# Designing a nanobody against a creatinase N-terminal domain-containing protein

A phenylalanine on a loop, with acidic residues on either side, is the landmark of this binding site. It belongs to a creatinase N-terminal domain-containing protein from a marine sediment metagenome, and the sequence here may represent a single domain.

Target: MTTTRQDIRRWIIEGIERGATHVVIMCDTFDYEDYPVYIMPGEDPRDKASHENMQRPMECYDLRMDIDAQLNERRANHWDM

Starting nanobody: EVQLVESGGGLVQTGGSLRLSCTASGSPLSLYRMGWYRQVPGTQYELVAGINPRGQIKYEDSVKGRFTISRDNAKNTLYLQMNSLKPEDTGMYYCAGLYKDIGSFSWGQGTQVTVSS

A model of the two together, with the target as the first chain:
Amino acid sequence: MTTTRQDIRRWIIEGIERGATHVVIMCDTFDYEDYPVYIMPGEDPRDKASHENMQRPMECYDLRMDIDAQLNERRANHWDM
Amino acid sequence: EVQLVESGGGLVQTGGSLRLSCTASGSPLSLYRMGWYRQVPGTQYELVAGINPRGQIKYEDSVKGRFTISRDNAKNTLYLQMNSLKPEDTGMYYCAGLYKDIGSFSWGQGTQVTVSS
Repeated sequence: MTTTRQDIRRWIIEGIERGATHVVIMCDTFDYEDYPVYIMPGEDPRDKASHENMQRPMECYDLRMDIDAQLNERRANHWDM
Repeated sequence: EVQLVESGGGLVQTGGSLRLSCTASGSPLSLYRMGWYRQVPGTQYELVAGINPRGQIKYEDSVKGRFTISRDNAKNTLYLQMNSLKPEDTGMYYCAGLYKDIGSFSWGQGTQVTVSS
């Protein structure tokens, strides 16, 4: 399945509702499906994006920054706590 | 959050068979991309076999034709049937599950498989 900009926006909205500071877009290389990892306050997105269990981090959105600007980037790489 | 408990490991001779079980509690296994992982001493973990919610199955090349992963959703249990075992299959075997809706990843405690010559 190809991840769309609409899919990422839905995950960003869910992350905001959960109180997350970031959303990491992770790819499961078992079936190449992307999924969200919600980073909560006090967590480091770099720790959650490690390559285990056939996982590949693709992008990281900082929910405290301008969302539309990040969605217009070729690849979001906002990994700072 | 899902809790995973493996069983069925043991000592077996080359050419023998074992059936590993992984019983889940707290959440249905059918929602997870599940896998059996093994760690051979001195190595990293490797995926032996996996199954996703849609029923797509994949095996590591070294076990294809010898191992079979299956899932019983009614019993909330994942299985690994291991046939034609070789000494190089020796290792600690773990059940693991990924719930992609929230990126939740869980490991079991592991079960030892030892294959003697």

The structures are computed, and every effect on binding is a judgement drawn from how a structure prediction model rates the interface, with nothing measured. Each design makes one substitution in the binder and is compared with its parent, the best design so far. Substitutions carry forward only where stated. Numbering is sequential along each chain and follows no antibody scheme.

## Design 1

What does changing lysine 100 to asparagine in CDR3 do?

Prediction: The design ranks far worse. Lys100 lies against target Asp28 and Tyr35 and forms salt bridges with target Asp28, Asp31 and Glu33. With short, neutral asparagine, no reliable binding arrangement emerges, plausibly because this acidic cluster loses its partner.

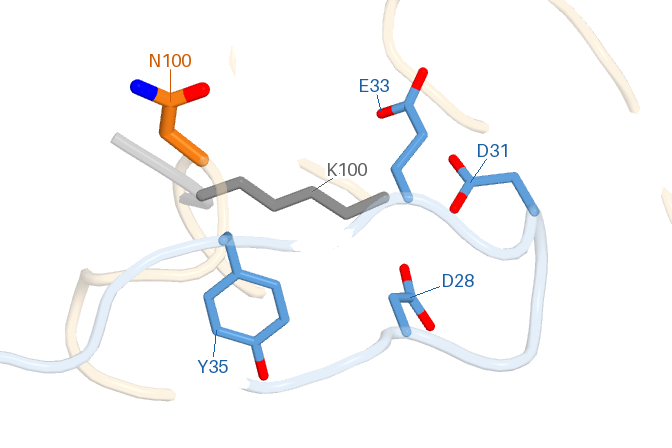
Lysine 100 (gray) to asparagine (orange), overlaid on the earlier pose, with target Asp28, Asp31, Glu33 and Tyr35 in blue. The close-ups each come from a single predicted structure, whose polar contacts are dashed; only those that persist from model to model count as bonds in the text.

## Design 2

How does lysine 100 to phenylalanine fare?

Prediction: Computed binding goes down sharply. The ring keeps contact with target Tyr35, but the salt bridges disappear. Aromatic packing apparently cannot replace a positive charge among these carboxylates.

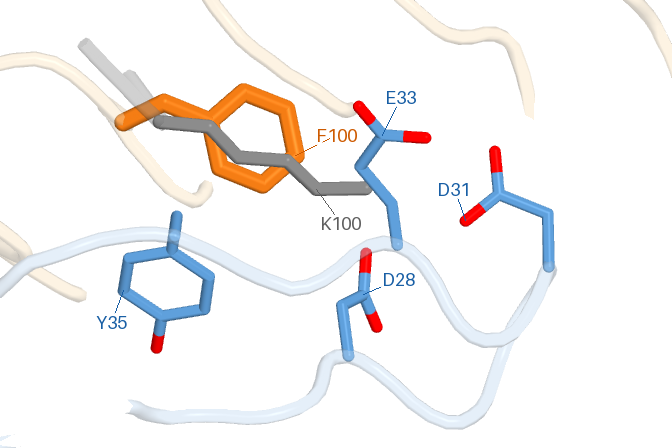
Lysine 100 to phenylalanine, with target Asp28, Asp31, Glu33 and Tyr35.

## Design 3

What follows from changing glycine 103 to phenylalanine in CDR3?

Prediction: The predicted effect is negative. Gly103 makes a backbone-to-backbone hydrogen bond with target Pro36, on a strand. Phenylalanine instead rests against target Tyr35 and Val37, while binder Leu98 loses its packing against Tyr35. The bulk probably disturbs the close fit along this strand.

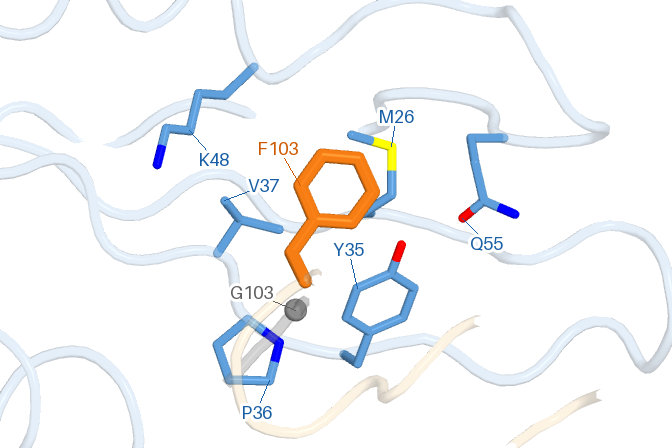
Glycine 103 to phenylalanine, with target Tyr35, Pro36 and Val37.

## Design 4

What is the effect of glutamine 56 to leucine in CDR2?

Prediction: The design ranks better. Gln56 only grazes target Phe30 and Asp31, whereas leucine packs against both, and binder Phe105 gains contact with target Gln55. A nonpolar side chain likely suits the loop's aromatic ring better than an amide does. Leu56 is carried forward.

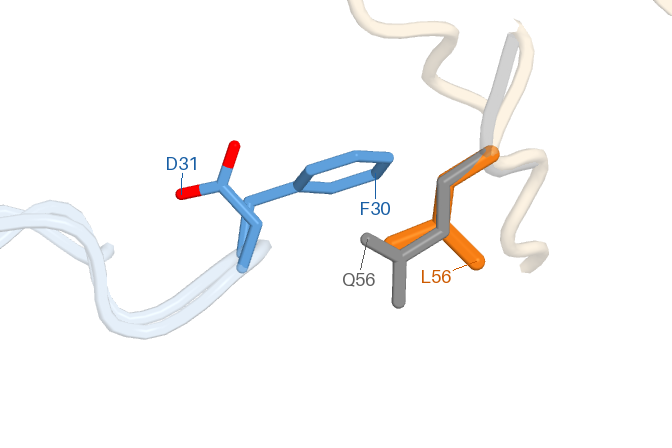
Glutamine 56 to leucine, with target Phe30 and Asp31.

## Design 5

How does glycine 103 to arginine compare with the best design so far?

Prediction: It is strongly disfavored by the calculation. In this parent, Gly103 sits lightly against target Tyr35, Pro36 and Val37. Arginine adds packing against Tyr35 and Val37, so contacts alone do not explain the drop, though space beside the strand may be tight.

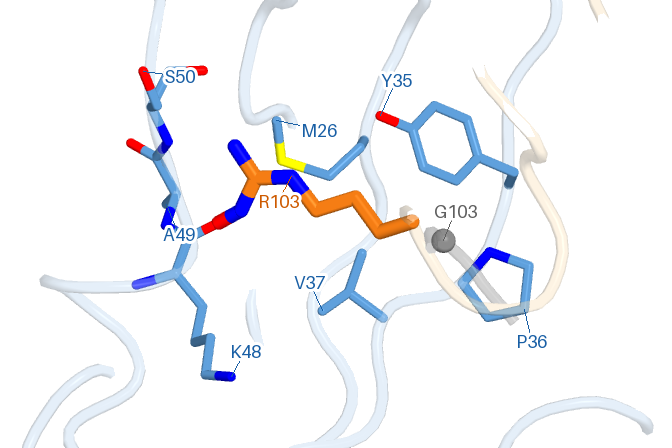
Glycine 103 to arginine, with target Tyr35, Pro36 and Val37.

## Design 6

What happens on changing arginine 33 to tyrosine in CDR1?

Prediction: The substitution is predicted to be very damaging. Binder Arg33 forms a salt bridge with target Asp28 and lies against target Phe30. Tyrosine cannot supply that charge pairing, which may be why the binder's placement becomes uncertain.

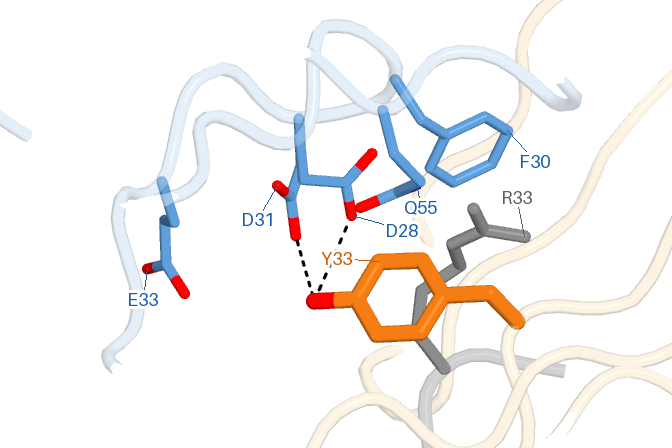
Arginine 33 to tyrosine, with target Asp28, Phe30 and Asp31.

## Design 7

And arginine 33 to glutamine?

Prediction: Computed binding goes down. Glutamine still touches target Phe30, but a hydrogen bond replaces the salt bridge to target Asp28, and binder Leu98 loses contact with that aspartate. The neutral amide seems to do only part of arginine's job.

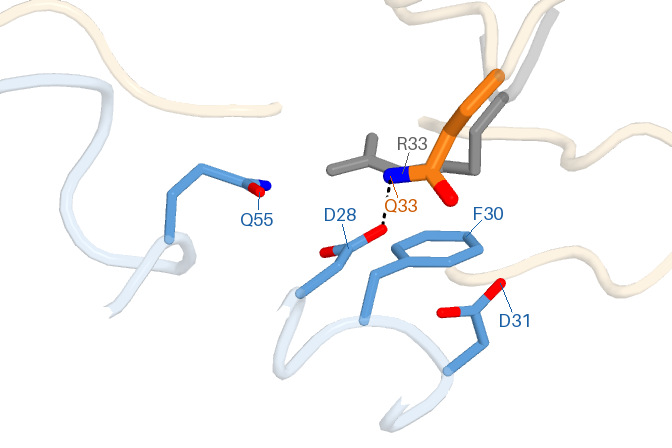
Arginine 33 to glutamine, with target Asp28, Phe30 and Asp31.

## Design 8

What comes of changing aspartate 101 to arginine in CDR3?

Prediction: The predicted effect is positive. Aspartate merely brushes target Pro36 and Tyr38, while arginine reaches target Glu14, on a helix, and forms a salt bridge. That attraction appears to outweigh the like charge of nearby target Arg18. Arg101 is kept.

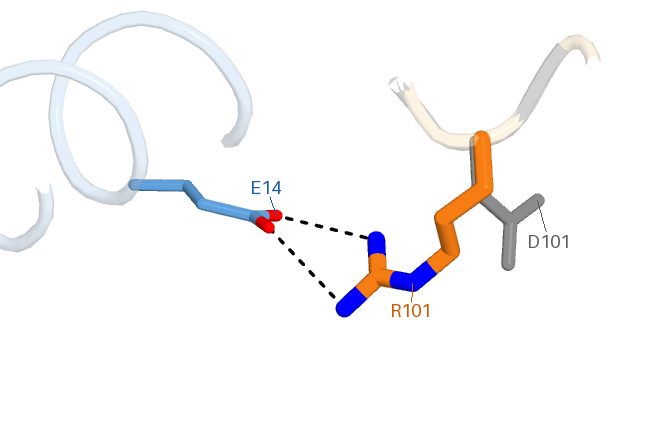
Aspartate 101 to arginine, with target Glu14.

## Design 9

Where does lysine 100 to valine rank?

Prediction: It ranks far worse than the best design so far. Valine hardly reaches target Tyr35 and gives up the salt bridges to target Asp28, Asp31 and Glu33. As with asparagine and phenylalanine, the missing charge is the likely cause.

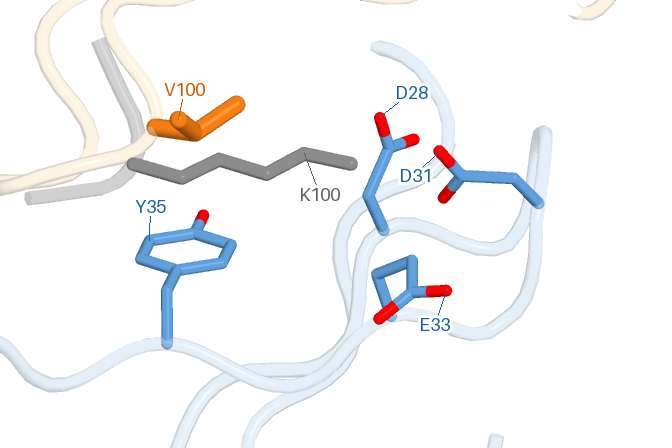
Lysine 100 to valine, with target Asp28, Asp31, Glu33 and Tyr35.

## Design 10

What does arginine 101 to tyrosine do?

Prediction: The calculation disfavors it. Tyrosine only skims target Pro36 and Tyr38, and the salt bridge to target Glu14 is gone. Binder Phe105 picks up contact with target Asn53, apparently too little to compensate.

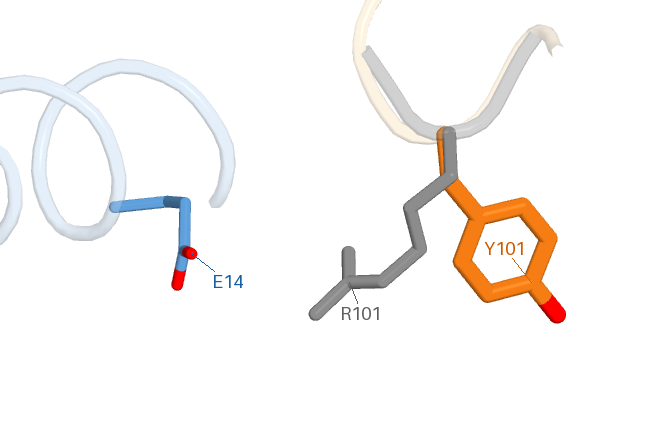
Arginine 101 to tyrosine, with target Glu14.

## Design 11

How does the interface respond to glycine 103 to alanine?

Prediction: Computed binding falls steeply. Glycine's light touch on the strand gives way to a methyl group against target Val37. Elsewhere, binder Arg33 gains hydrogen bonds and packing with target Asn53, and binder Leu56 loses contact with target Asp31. These distant changes suggest that even a small side chain here shifts the binder's seating.

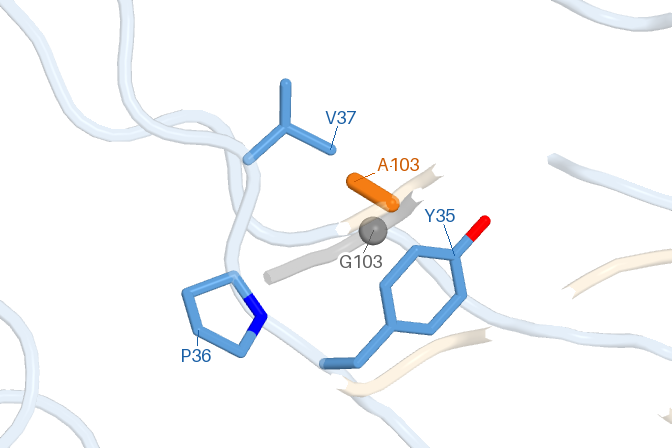
Glycine 103 to alanine, with target Tyr35, Pro36 and Val37.

## Design 12

What about arginine 101 to asparagine?

Prediction: This design ranks worse. Asparagine loses the salt bridge to target Glu14 and scarcely meets target Pro36 and Tyr38. Binder Leu56 and Phe105 also lose their packing against target Asp31 and Gln55, respectively. Taken with aspartate and tyrosine, this points to a preference for a long, positive side chain.

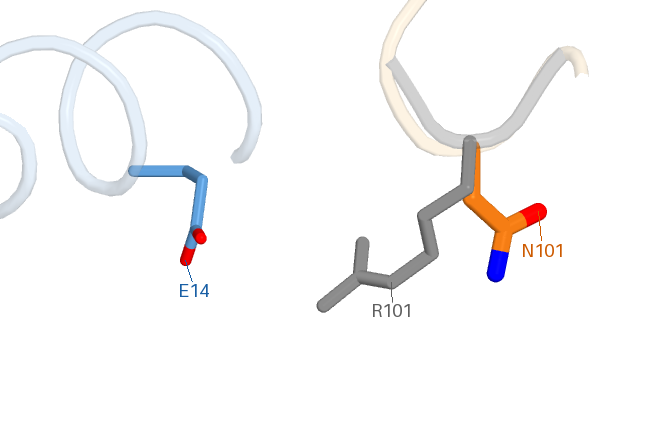
Arginine 101 to asparagine, with target Glu14.

## Design 13

How does arginine 33 to lysine turn out?

Prediction: The predicted effect is strongly negative. Lysine keeps the charge, yet the binder can no longer be placed with confidence. Arginine's flat guanidinium group may be what lets it pair with target Asp28 while lying against target Phe30.

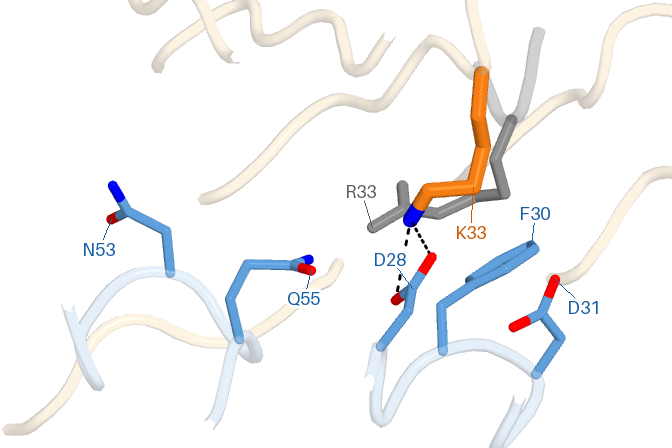
Arginine 33 to lysine, with target Asp28, Phe30 and Asp31.

## Design 14

What results from isoleucine 57 to tyrosine in CDR2?

Prediction: Computed binding goes down. Both side chains make only glancing contact with target Phe30, so the contacts leave this result unexplained.

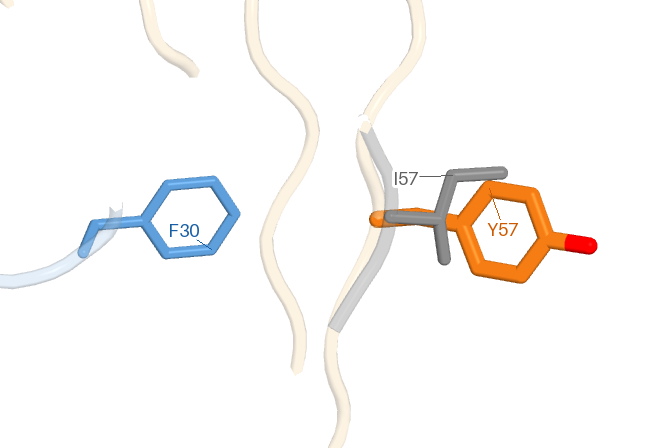
Isoleucine 57 to tyrosine, with target Phe30.

## Design 15

How is leucine 98 to tyrosine in CDR3 judged?

Prediction: It is predicted to be highly damaging. Leucine fits against target Asp28 and Tyr35. Tyrosine keeps the Tyr35 packing, adds a hydrogen bond to it and reaches target Gln55, while binder Phe105 gains target Asn53. The Asp28 contact is lost, however, and the larger ring may fit poorly beside the acidic cluster.

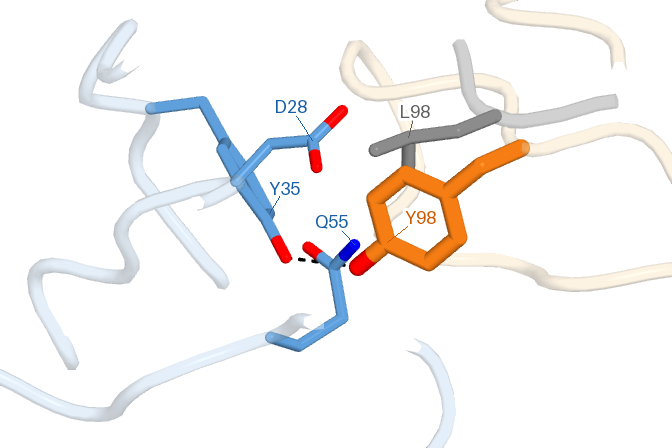
Leucine 98 to tyrosine, with target Asp28, Tyr35 and Gln55.

## Design 16

What happens with glycine 50 to arginine in CDR2?

Prediction: The design ranks far worse. Gly50 just touches target Phe30, and with arginine there the modelled complex has no dependable arrangement. There is probably too little room for a long side chain beside that ring.

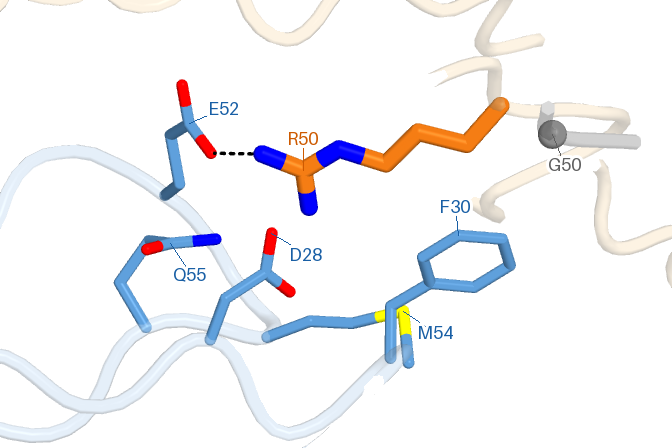
Glycine 50 to arginine, with target Asp28, Phe30 and Met54.

## Design 17

What is the outcome of asparagine 52 to leucine in CDR2?

Prediction: The calculation heavily disfavors it. Asn52 rests on target Phe30 and hydrogen-bonds to target Asp31. Leucine contacts both but cannot make that bond. Binder Leu56 loses its packing against the same pair, and binder Arg54 loses its salt bridge with target Glu33, suggesting that the small amide helps seat CDR2.

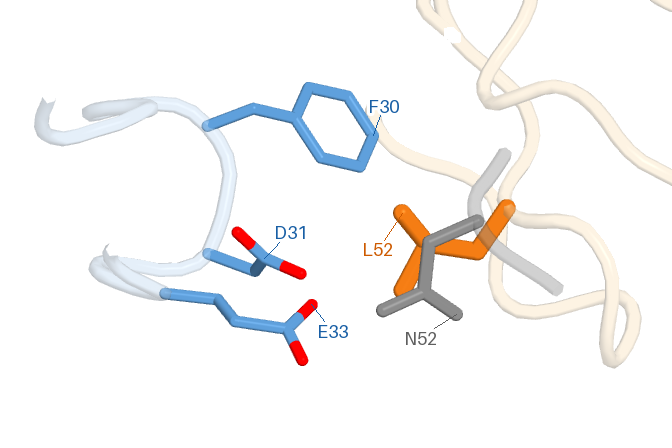
Asparagine 52 to leucine, with target Phe30, Asp31 and Glu33.

## Design 18

How does phenylalanine 105 to tryptophan in CDR3 fare?

Prediction: Computed binding goes up. Phenylalanine lies against target Gln55, and tryptophan keeps that contact while extending to target Asn53. The broader ring likely covers more of this surface. Trp105 is retained.

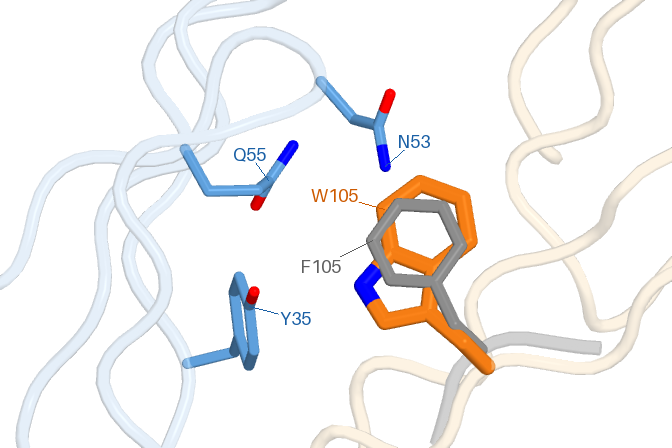
Phenylalanine 105 to tryptophan, with target Tyr35, Asn53 and Gln55.

## The resulting nanobody

The best design overall combines glutamine 56 to leucine, aspartate 101 to arginine and phenylalanine 105 to tryptophan. It ranks far better than the start, and its interface is predicted with confidence.

Final sequence: EVQLVESGGGLVQTGGSLRLSCTASGSPLSLYRMGWYRQVPGTQYELVAGINPRGLIKYEDSVKGRFTISRDNAKNTLYLQMNSLKPEDTGMYYCAGLYKRIGSWSWGQGTQVTVSS

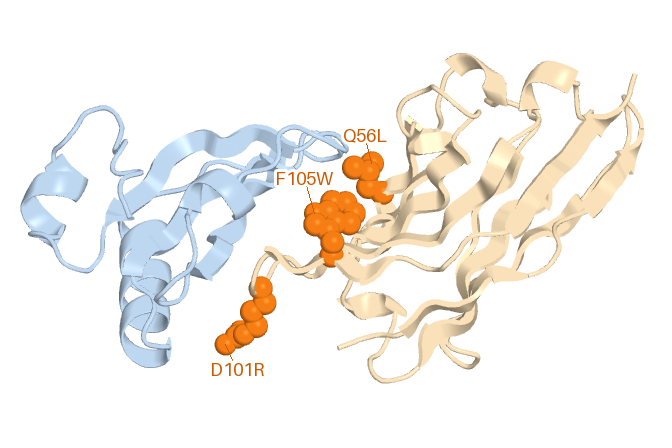
The whole final complex, with the target pale blue, the binder pale orange and the side chains that differ from the start as orange spheres.

## What does this target want from a binder?

The predictions favor positive charge facing the target's Asp28, Asp31 and Glu33. Binder Lys100 pairs with the whole cluster, supported by Arg33 and Arg54. Shape seems to matter too, since lysine does not stand in for Arg33.

Around target Phe30, the favored binder packs Arg33, Leu47, Leu56 and Lys58 against the ring, keeps position 50 as glycine and uses Asn52 to hydrogen-bond to target Asp31. Along the target strand bearing Tyr35 and Pro36, it keeps aliphatic Leu98 and Gly103, whose backbone bonds to Pro36 in the final model.

Beyond nonpolar Leu56, the computed gains come from a long, positive side chain at binder position 101, reaching target Glu14, and a broad aromatic ring at 105, covering target Asn53 and Gln55.

The predictions argue against removing the charge at binder positions 33, 100 or 101, adding bulk at 50, 98 or 103, and replacing the amide at 52 with a nonpolar group. Extra contacts alone are a poor guide, since several designs gain them and still rank far worse.